The starting design was a 92-residue minibinder that lay against its target, SFRICE_009552 from Obtectomera, using two helices and the acidic loop between them. All structures and effects described here come from a structural model and are plausible predictions that have not been verified by experiment.

Target sequence: MSTICGDSIILNGRIQALQKSGPRAFSGPVEKVLKWHKALQDIGVFVFYEIIAKCVSVRPGESCAKNLVIRDDNGPAMQVVYYEIDFMLPELKVPSTVRVIGRMIAGTCRLQAFSVRPATGDDVATLQRRAAVAAHHVARLCKENGVSQ

Starting binder sequence: MSSSEEAYIKKGRRRMDMVEQFLEAISDSDDDDDDDLDDDIKRILIERLEKLRNILIAALDSGKLKNNSRLRARYRRVIAALEALIRRLKRR

Structure prediction before any mutation:
């Protein structure tokens, strides 16, 4: 058994402080968000995802829900659930690029959205950079929590 | 109970089911500090939570829940939880 307790305690204190950071927000395309969710779902950090992707379908769901399908160009799709109780889904041109913010529904790859709007040119133009920043932070969280990507 | 009152109560119960599920997910976080949340996303979330809080207060003040004390109590608990979350998000 190793006795490097002094250095381990300092490093563990830093790890515990980082693990107790507030909710995280990560922006990216569908492909990256699905990968990050898979890596992060068992860590005790609540994550919001911002996704810029093409909405290719909007259909009524159960109860008061709308179910959207969003996808990357030449890439994966995912499902988004929007509950229209007090706030209606904006009218969307289908297909069109949208910005979605939400949380992943536990145990699924479906996103519960609390904000949906048409994407702006700036949303699209900056997404690659924002996703690279997010990927760096996800990799750090995974390393700090002993989770492989 | 009139059909208008019945519809209002039904909407209120659906609203509470959704909001409580959302709040439960957030409050199960082990976080004491929201510094890692993007300011833009934080602002959007706060705005949505404040609007929802105001809708719930208006529903209580309307008198339309007068005959449903369980739902009124549920609304008050959710309003308190929303206010606590909003305060937490605004801290800095």
């Amino acid at each position: 058994m190793s006795t490097i307790c002094g250095d381990s305690i300092i490093l563990n204190g830093r790890i515990q402080a980082l693990q107790k950071s507030g909710p995280r927000a990560f922006s990216g395309p569908v492909e990256k968000v699905l990968k990050w969710h898979k890596a992060l779902q068992d860590i005790g950090v609540f994550v919001f995802y911002e996704i810029i992707a093409k909405c290719v379908s909007v259909r009524p769901g159960e109860s008061c829900a709308k179910n959207l399908v969003i996808r990357d160009d030449n890439g994966p799709a995912m499902q988004v659930v929007y509950y229209e109780i007090d706030f209606m889904l904006p009218e969307l041109k289908v297909p069109s690029t949208v910005r979605v913010i939400g949380r992943m529904i536990a145990g699924t790859c479906r996103l519960q959205a609390f904000s949906v709007r048409p994407a702006t040119g700036d949303d699209v133009a900056t997404l690659q950079r924002r996703a690279a920043v997010a990927a760096h932070h996800v990799a750090r969280l995974c390393k700090e929590n002993g989770v492989s990507q | 109970m009139s059909s208008s009152e019945e519809a209002y109560i039904k909407k209120g119960r659906r609203r509470m089911d959704m909001v409580e599920q959302f709040l439960e997910a957030i409050s199960d976080s082990d976080d004491d500090d929201d510094d890692d949340l993007d300011d833009d996303i934080k602002r959007i979330l706060i705005e949505r939570l404040e609007k929802l809080r105001n809708i719930l207060i208006a529903a209580l003040d309307s008198g339309k829940l007068k005959n449903n004390s369980r739902l009124r109590a549920r609304y008050r608990r959710v309003i308190a939880a929303l206010e606590a979350l909003i305060r937490r998000l605004k801290r800095r």

On the binder's first helix, Lys11, Arg15 and Met18 gathered around target Ile85, with Arg15 also forming a salt bridge to target Asp86 and Met18 touching target Tyr83. Further along, binder Phe22 met target Phe48, and binder Ala25 and Ile26 met target Phe46. The acidic loop lay beside target Ser21, Pro23 and Arg24. On the second helix, binder Ile41, Ile44 and Leu45 covered a hydrophobic strand surface formed by target Ala25, Phe48, Ile101 and Phe114, while binder Arg48, Lys51 and Ile55 rested on target Phe87.

The first candidate changed binder Arg15 to His, and predicted affinity fell. Arginine had lain against target Ile85 and paired with target Asp86. Histidine is shorter and mostly neutral, so it may have served this acidic loop less well, but the model could not place the candidate reliably enough to show new contacts.

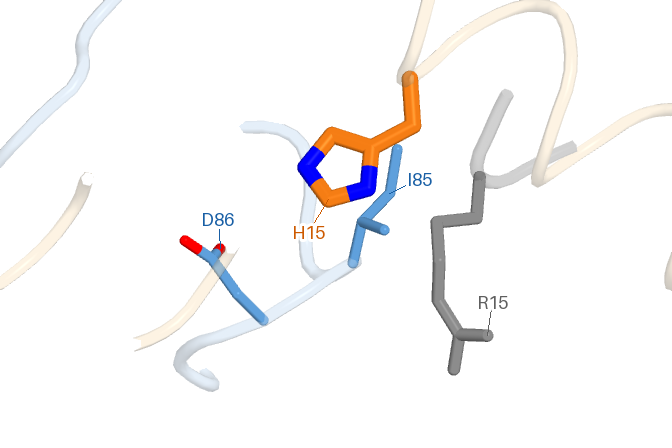
Binder Arg15 to His beside target Ile85 and Asp86, with the old side chain in gray, the new one in orange and target residues in blue. Only one of the repeated predictions is pictured each time, with dashes for its possible hydrogen bonds; the discussion ignores those that don't recur across predictions.

Mutating binder Ile55 to Lys also lowered predicted affinity. Lysine kept isoleucine's contacts with target Asp86 and Phe87 and added a hydrogen bond to the Asp86 backbone. Other contacts appeared, including binder Phe22 with target Phe114, while binder Lys11 left target Ile85. These exchanges did not clearly explain the fall.

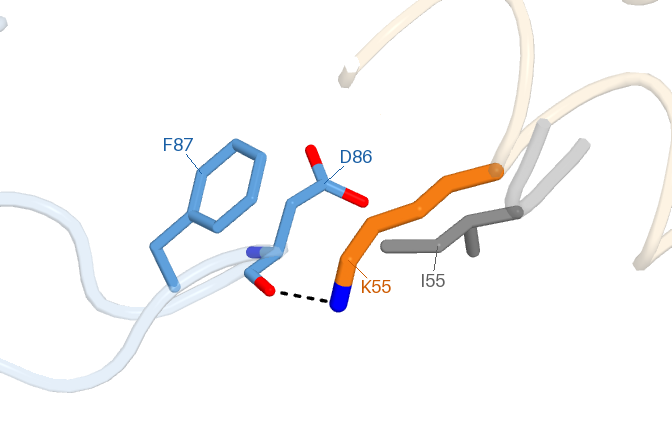
Binder Ile55 to Lys, with target Asp86 and Phe87.

With binder Ile41 changed to Ser, predicted affinity fell sharply. Isoleucine had sat against target Ala25 and Ile101, and a small polar side chain would probably leave that hydrophobic patch poorly covered. No dependable bound arrangement emerged, and the starting design remained the parent.

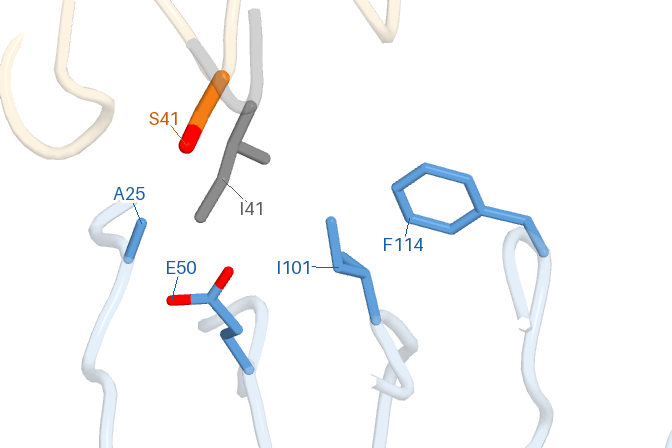
Binder Ile41 to Ser, laid onto the parent's pose, with target Ala25, Glu50, Ile101 and Phe114.

Binder Arg48 to Lys raised predicted affinity substantially. Lysine retained the contact with target Phe87 and the hydrogen bond to the backbone of target Phe114, though it gave up arginine's packing against Phe114. Elsewhere, binder Ile26 reached target Pro23, and binder Asp30 touched target Ser21 and made a backbone-to-backbone hydrogen bond with target Gly22. The slimmer cation may have let the binder settle more favorably. This candidate became the parent.

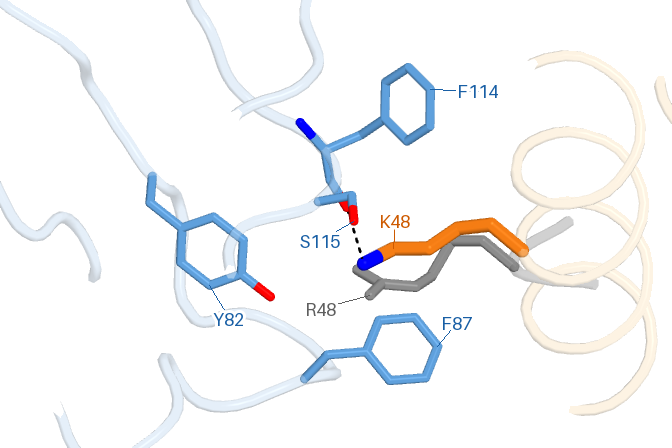
Binder Arg48 to Lys among target Tyr82, Phe87, Phe114 and Ser115.

Binder Arg15 to His was then tried on the new parent, where predicted affinity dropped steeply. Histidine still touched target Ile85 but lost the salt bridge to target Asp86, and binder Lys11 and Met18 both came away from Ile85. Binder Lys48 picked up a salt bridge to Asp86, which apparently did not make up for the looser hold on that loop. Arg15 was kept.

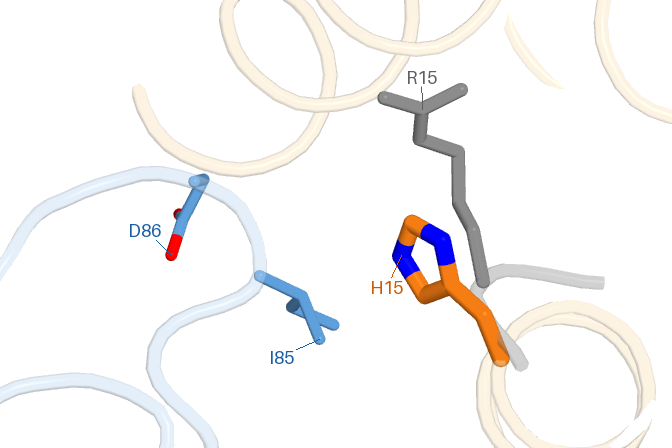
Binder Arg15 to His, with target Ile85 and Asp86.

The next candidate combined binder Met18 to Gly with Ile44 to Met, and predicted affinity rose. Met18 had leaned on target Tyr83 and Ile85, whereas glycine only grazed those residues and target Cys64. Position 44 moved from target Ile101 to Phe114. The binder shifted as a whole, bringing its Arg14 against target Ser63 and its Asp17 into a hydrogen bond with that serine. Binder Lys11 left Ile85, and binder Arg15 traded its Asp86 salt bridge for a hydrogen bond to the Ile85 backbone, so that bridge was dispensable in this pose. Neither mutation was tested alone, and both were carried forward.

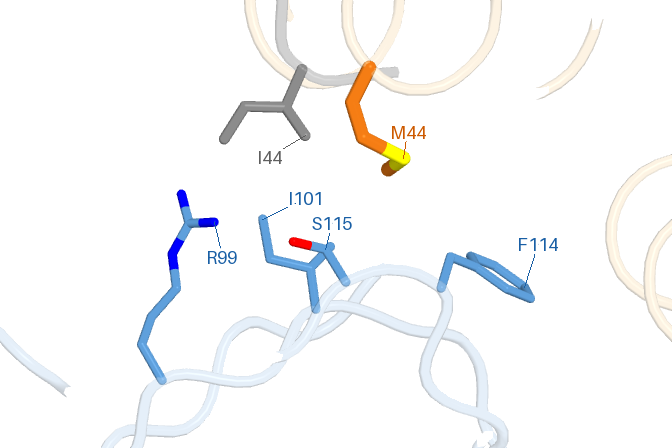
Binder Ile44 to Met near target Arg99, Ile101, Phe114 and Ser115.

A large fall in predicted affinity followed when binder Gly18 was changed to Ala. Glycine had sat just at the surface of target Cys64, Tyr83 and Ile85, and the alanine candidate could not be positioned with confidence. The shifted helix may have left no room for even a methyl group. Any such restriction would belong to the new pose, since the earlier one had accommodated methionine. The parent kept its glycine.

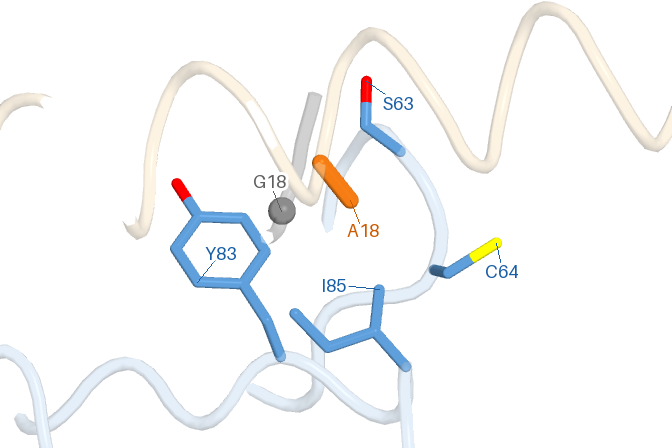
Binder Gly18 to Ala, with target Ser63, Cys64, Tyr83 and Ile85.

Changing binder Lys51 to Arg increased predicted affinity. Lysine had simply rested against target Asp86 and Phe87, while arginine formed a salt bridge with Asp86 and stayed on Phe87. Its longer reach and flat, charged end plausibly suited a carboxylate next to an aromatic ring. The backbone of binder Phe22 also gained a hydrogen bond to target Gln112, and this candidate became the parent.

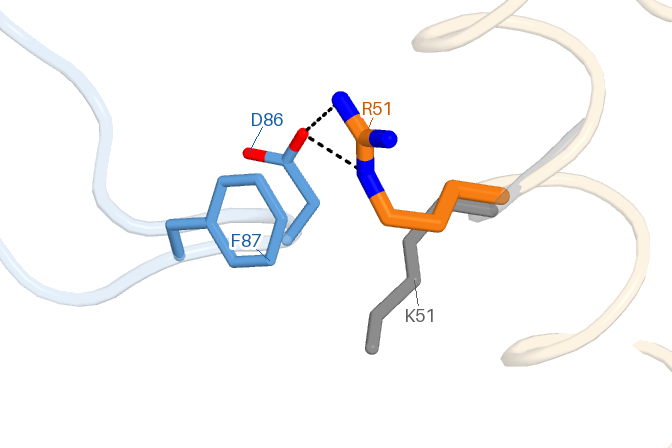
Binder Lys51 to Arg beside target Asp86 and Phe87.

When binder Ala25 to Val was paired with Ile55 to Lys, predicted affinity declined. Valine preserved the backbone hydrogen bond to target Arg103 but lay against target Arg103 and Gln112 instead of Phe114. Lys55 again bonded to the backbone of target Asp86. Meanwhile, binder Ile26 moved from target Phe114 to Phe48, and hydrogen bonds were lost between binder Asp17 and target Ser63 and between binder Gln21 and target Gln112. Lys55 had been unfavorable alone in an earlier parent, but the two effects could not be separated here. Neither mutation was kept.

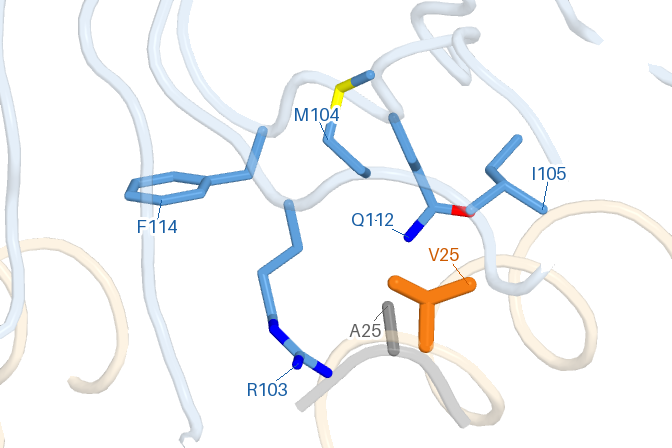
Binder Ala25 to Val, with target Arg103, Met104, Ile105, Gln112 and Phe114.

Binder Arg51 to Tyr sent predicted affinity far below the parent's. The model found no convincing placement for this candidate. Tyrosine could in principle lie against target Phe87, but it could not replace the salt bridge to target Asp86. Together with the lysine result, this suggested that the position benefited from both positive charge and arginine's reach.

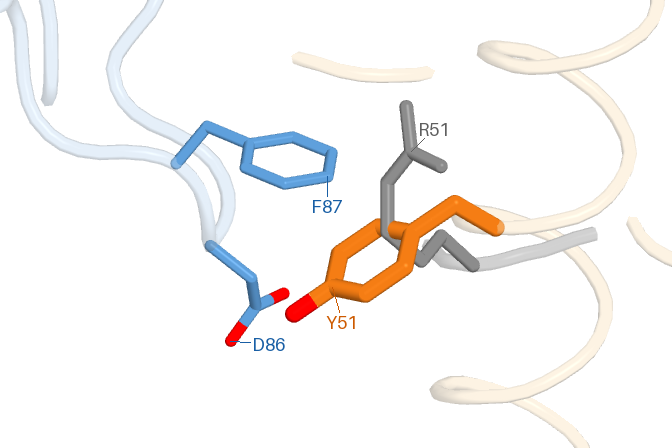
Binder Arg51 to Tyr, with target Asp86 and Phe87.

After binder Ile57 was mutated to Val, predicted affinity was essentially unchanged. Neither side chain made a lasting contact with the target, which was consistent with a conservative mutation outside the interface. The parent was retained.

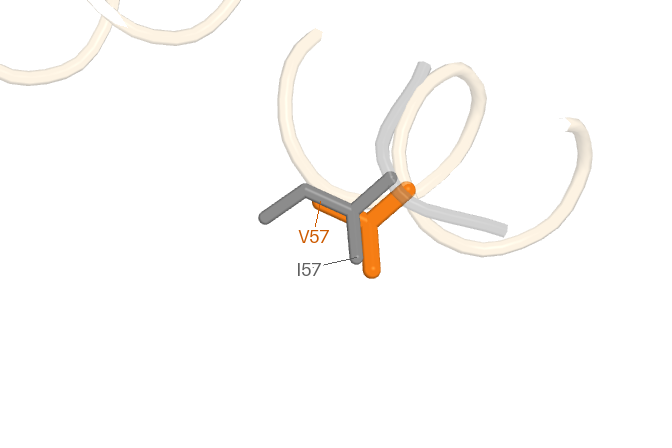
Binder Ile57 to Val, with no target residue near enough to be drawn.

Binder Gln21 to Lys likewise left predicted affinity about level. Both residues lay against target Tyr83 and bonded to target Gln112 through their backbone, roles that either long side chain could presumably support. Binder Phe22 lost its backbone hydrogen bond to Gln112, while binder Arg14 gained one to target Ser63. Gln21 stayed in the parent.

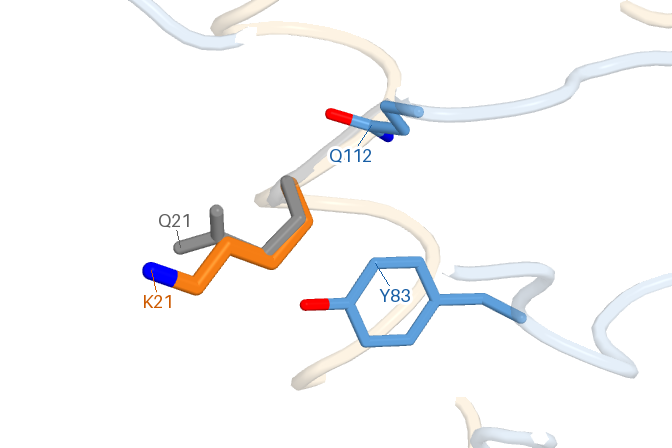
Binder Gln21 to Lys beside target Tyr83 and Gln112.

Another candidate carried binder Ile26 to Met and Asp36 to Asn, and predicted affinity held steady. Position 26 exchanged target Phe114 for Phe46 and Phe48. Asp36 had only brushed target Lys20, whereas asparagine bonded to its backbone and touched target Arg24. Binder Ile41 lost contact with target Ala25. Gains and losses may have balanced, and the pair was not adopted.

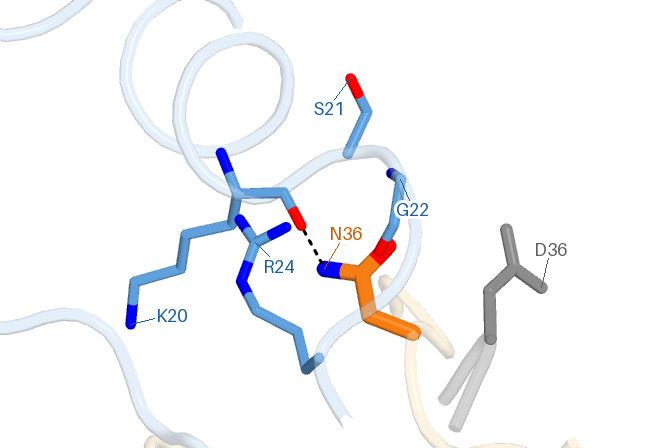
Binder Asp36 to Asn near target Lys20, Ser21, Gly22 and Arg24.

Combining binder Asp36 to Asn with Leu52 to Ile made no appreciable difference to predicted affinity. Asparagine again touched target Arg24, this time without the hydrogen bond to target Lys20. Leucine had contacted target Ile85 and Asp86, but isoleucine reached only Ile85, which binder Lys48 no longer touched. The interface seemed to tolerate these rearrangements, and the parent stayed as it was.

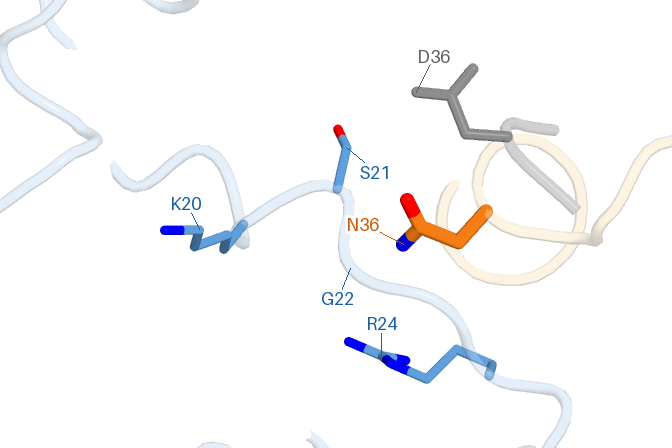
Binder Asp36 to Asn, with target Lys20, Ser21, Gly22 and Arg24.

Binder Val19 to Ala together with Leu45 to Tyr lowered predicted affinity greatly. Alanine kept little of valine's contact with target Ile85, while tyrosine stayed on target Phe48, as leucine had, and extended to target Phe114. The binder shifted, its Arg14 and Asp17 losing their original interactions with target Ser63, although Asp17 still touched it, and its Ala25 leaving Phe114. Lost packing at position 19, extra bulk at position 45, or both could have been responsible. Neither mutation was carried forward.

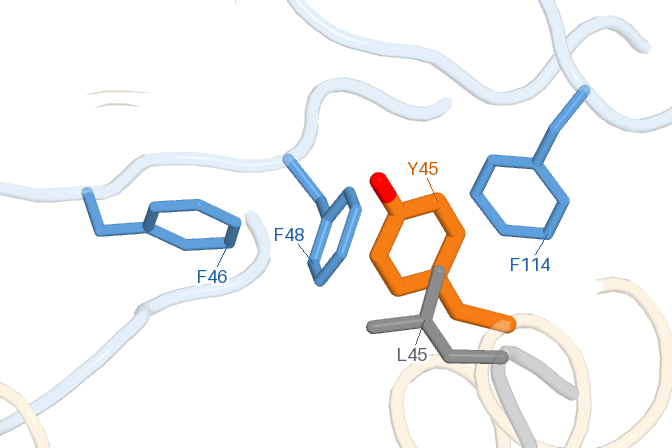
Binder Leu45 to Tyr among target Phe46, Phe48 and Phe114.

The best design overall was therefore the parent carrying Met18 to Gly, Ile44 to Met, Arg48 to Lys and Lys51 to Arg. Its predicted affinity was far above that of the starting design, and its interface was modelled with confidence.

Final binder sequence: MSSSEEAYIKKGRRRMDGVEQFLEAISDSDDDDDDDLDDDIKRMLIEKLERLRNILIAALDSGKLKNNSRLRARYRRVIAALEALIRRLKRR

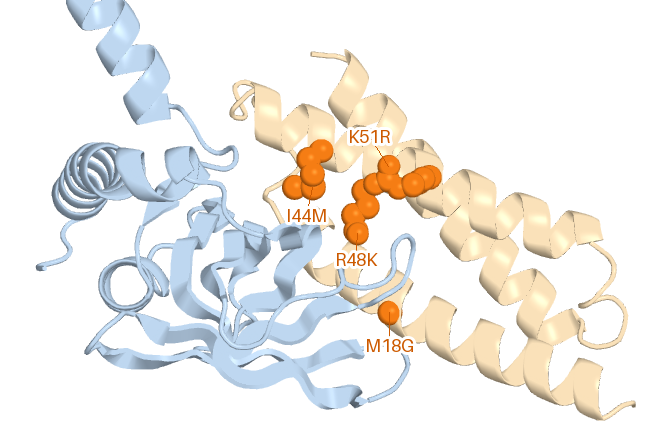
The whole final complex, with the target in pale blue, the binder in pale orange and the side chains that differ from the start as orange spheres.

The predictions favored a binder that covered the target's strand surface with hydrophobic side chains. Binder Ile41 sat on target Ala25, Phe48 and Ile101, binder Leu45 on Phe48, and binder Phe22, Ala25, Ile26 and Met44 around target Phe114. At the target loop from Ile85 to Phe87, they favored well-placed positive charges with aliphatic neighbors. Binder Lys48 and Arg51 both paired with target Asp86, Lys48 also bonded to the Phe114 backbone, and binder Val19, Leu52 and Ile55 supplied the surrounding packing. The choice of cation mattered, with lysine preferred at 48 and arginine at 51. In the final pose, glycine was favored at binder position 18, with polar contacts along the same side running from binder Asp17 to target Ser63, from the helix backbone to target Gln112 and Arg103, and from binder Asp28 to Arg103.

The mutations tried at binder positions 21, 26, 36, 52 and 57 made little predicted difference. The predictions argued against a small polar residue at 41, histidine at 15 in the early pose, alanine at 18 in the later one, tyrosine at 51 and lysine at 55, alone or with valine at 25. They also disfavored shrinking position 19 while enlarging position 45.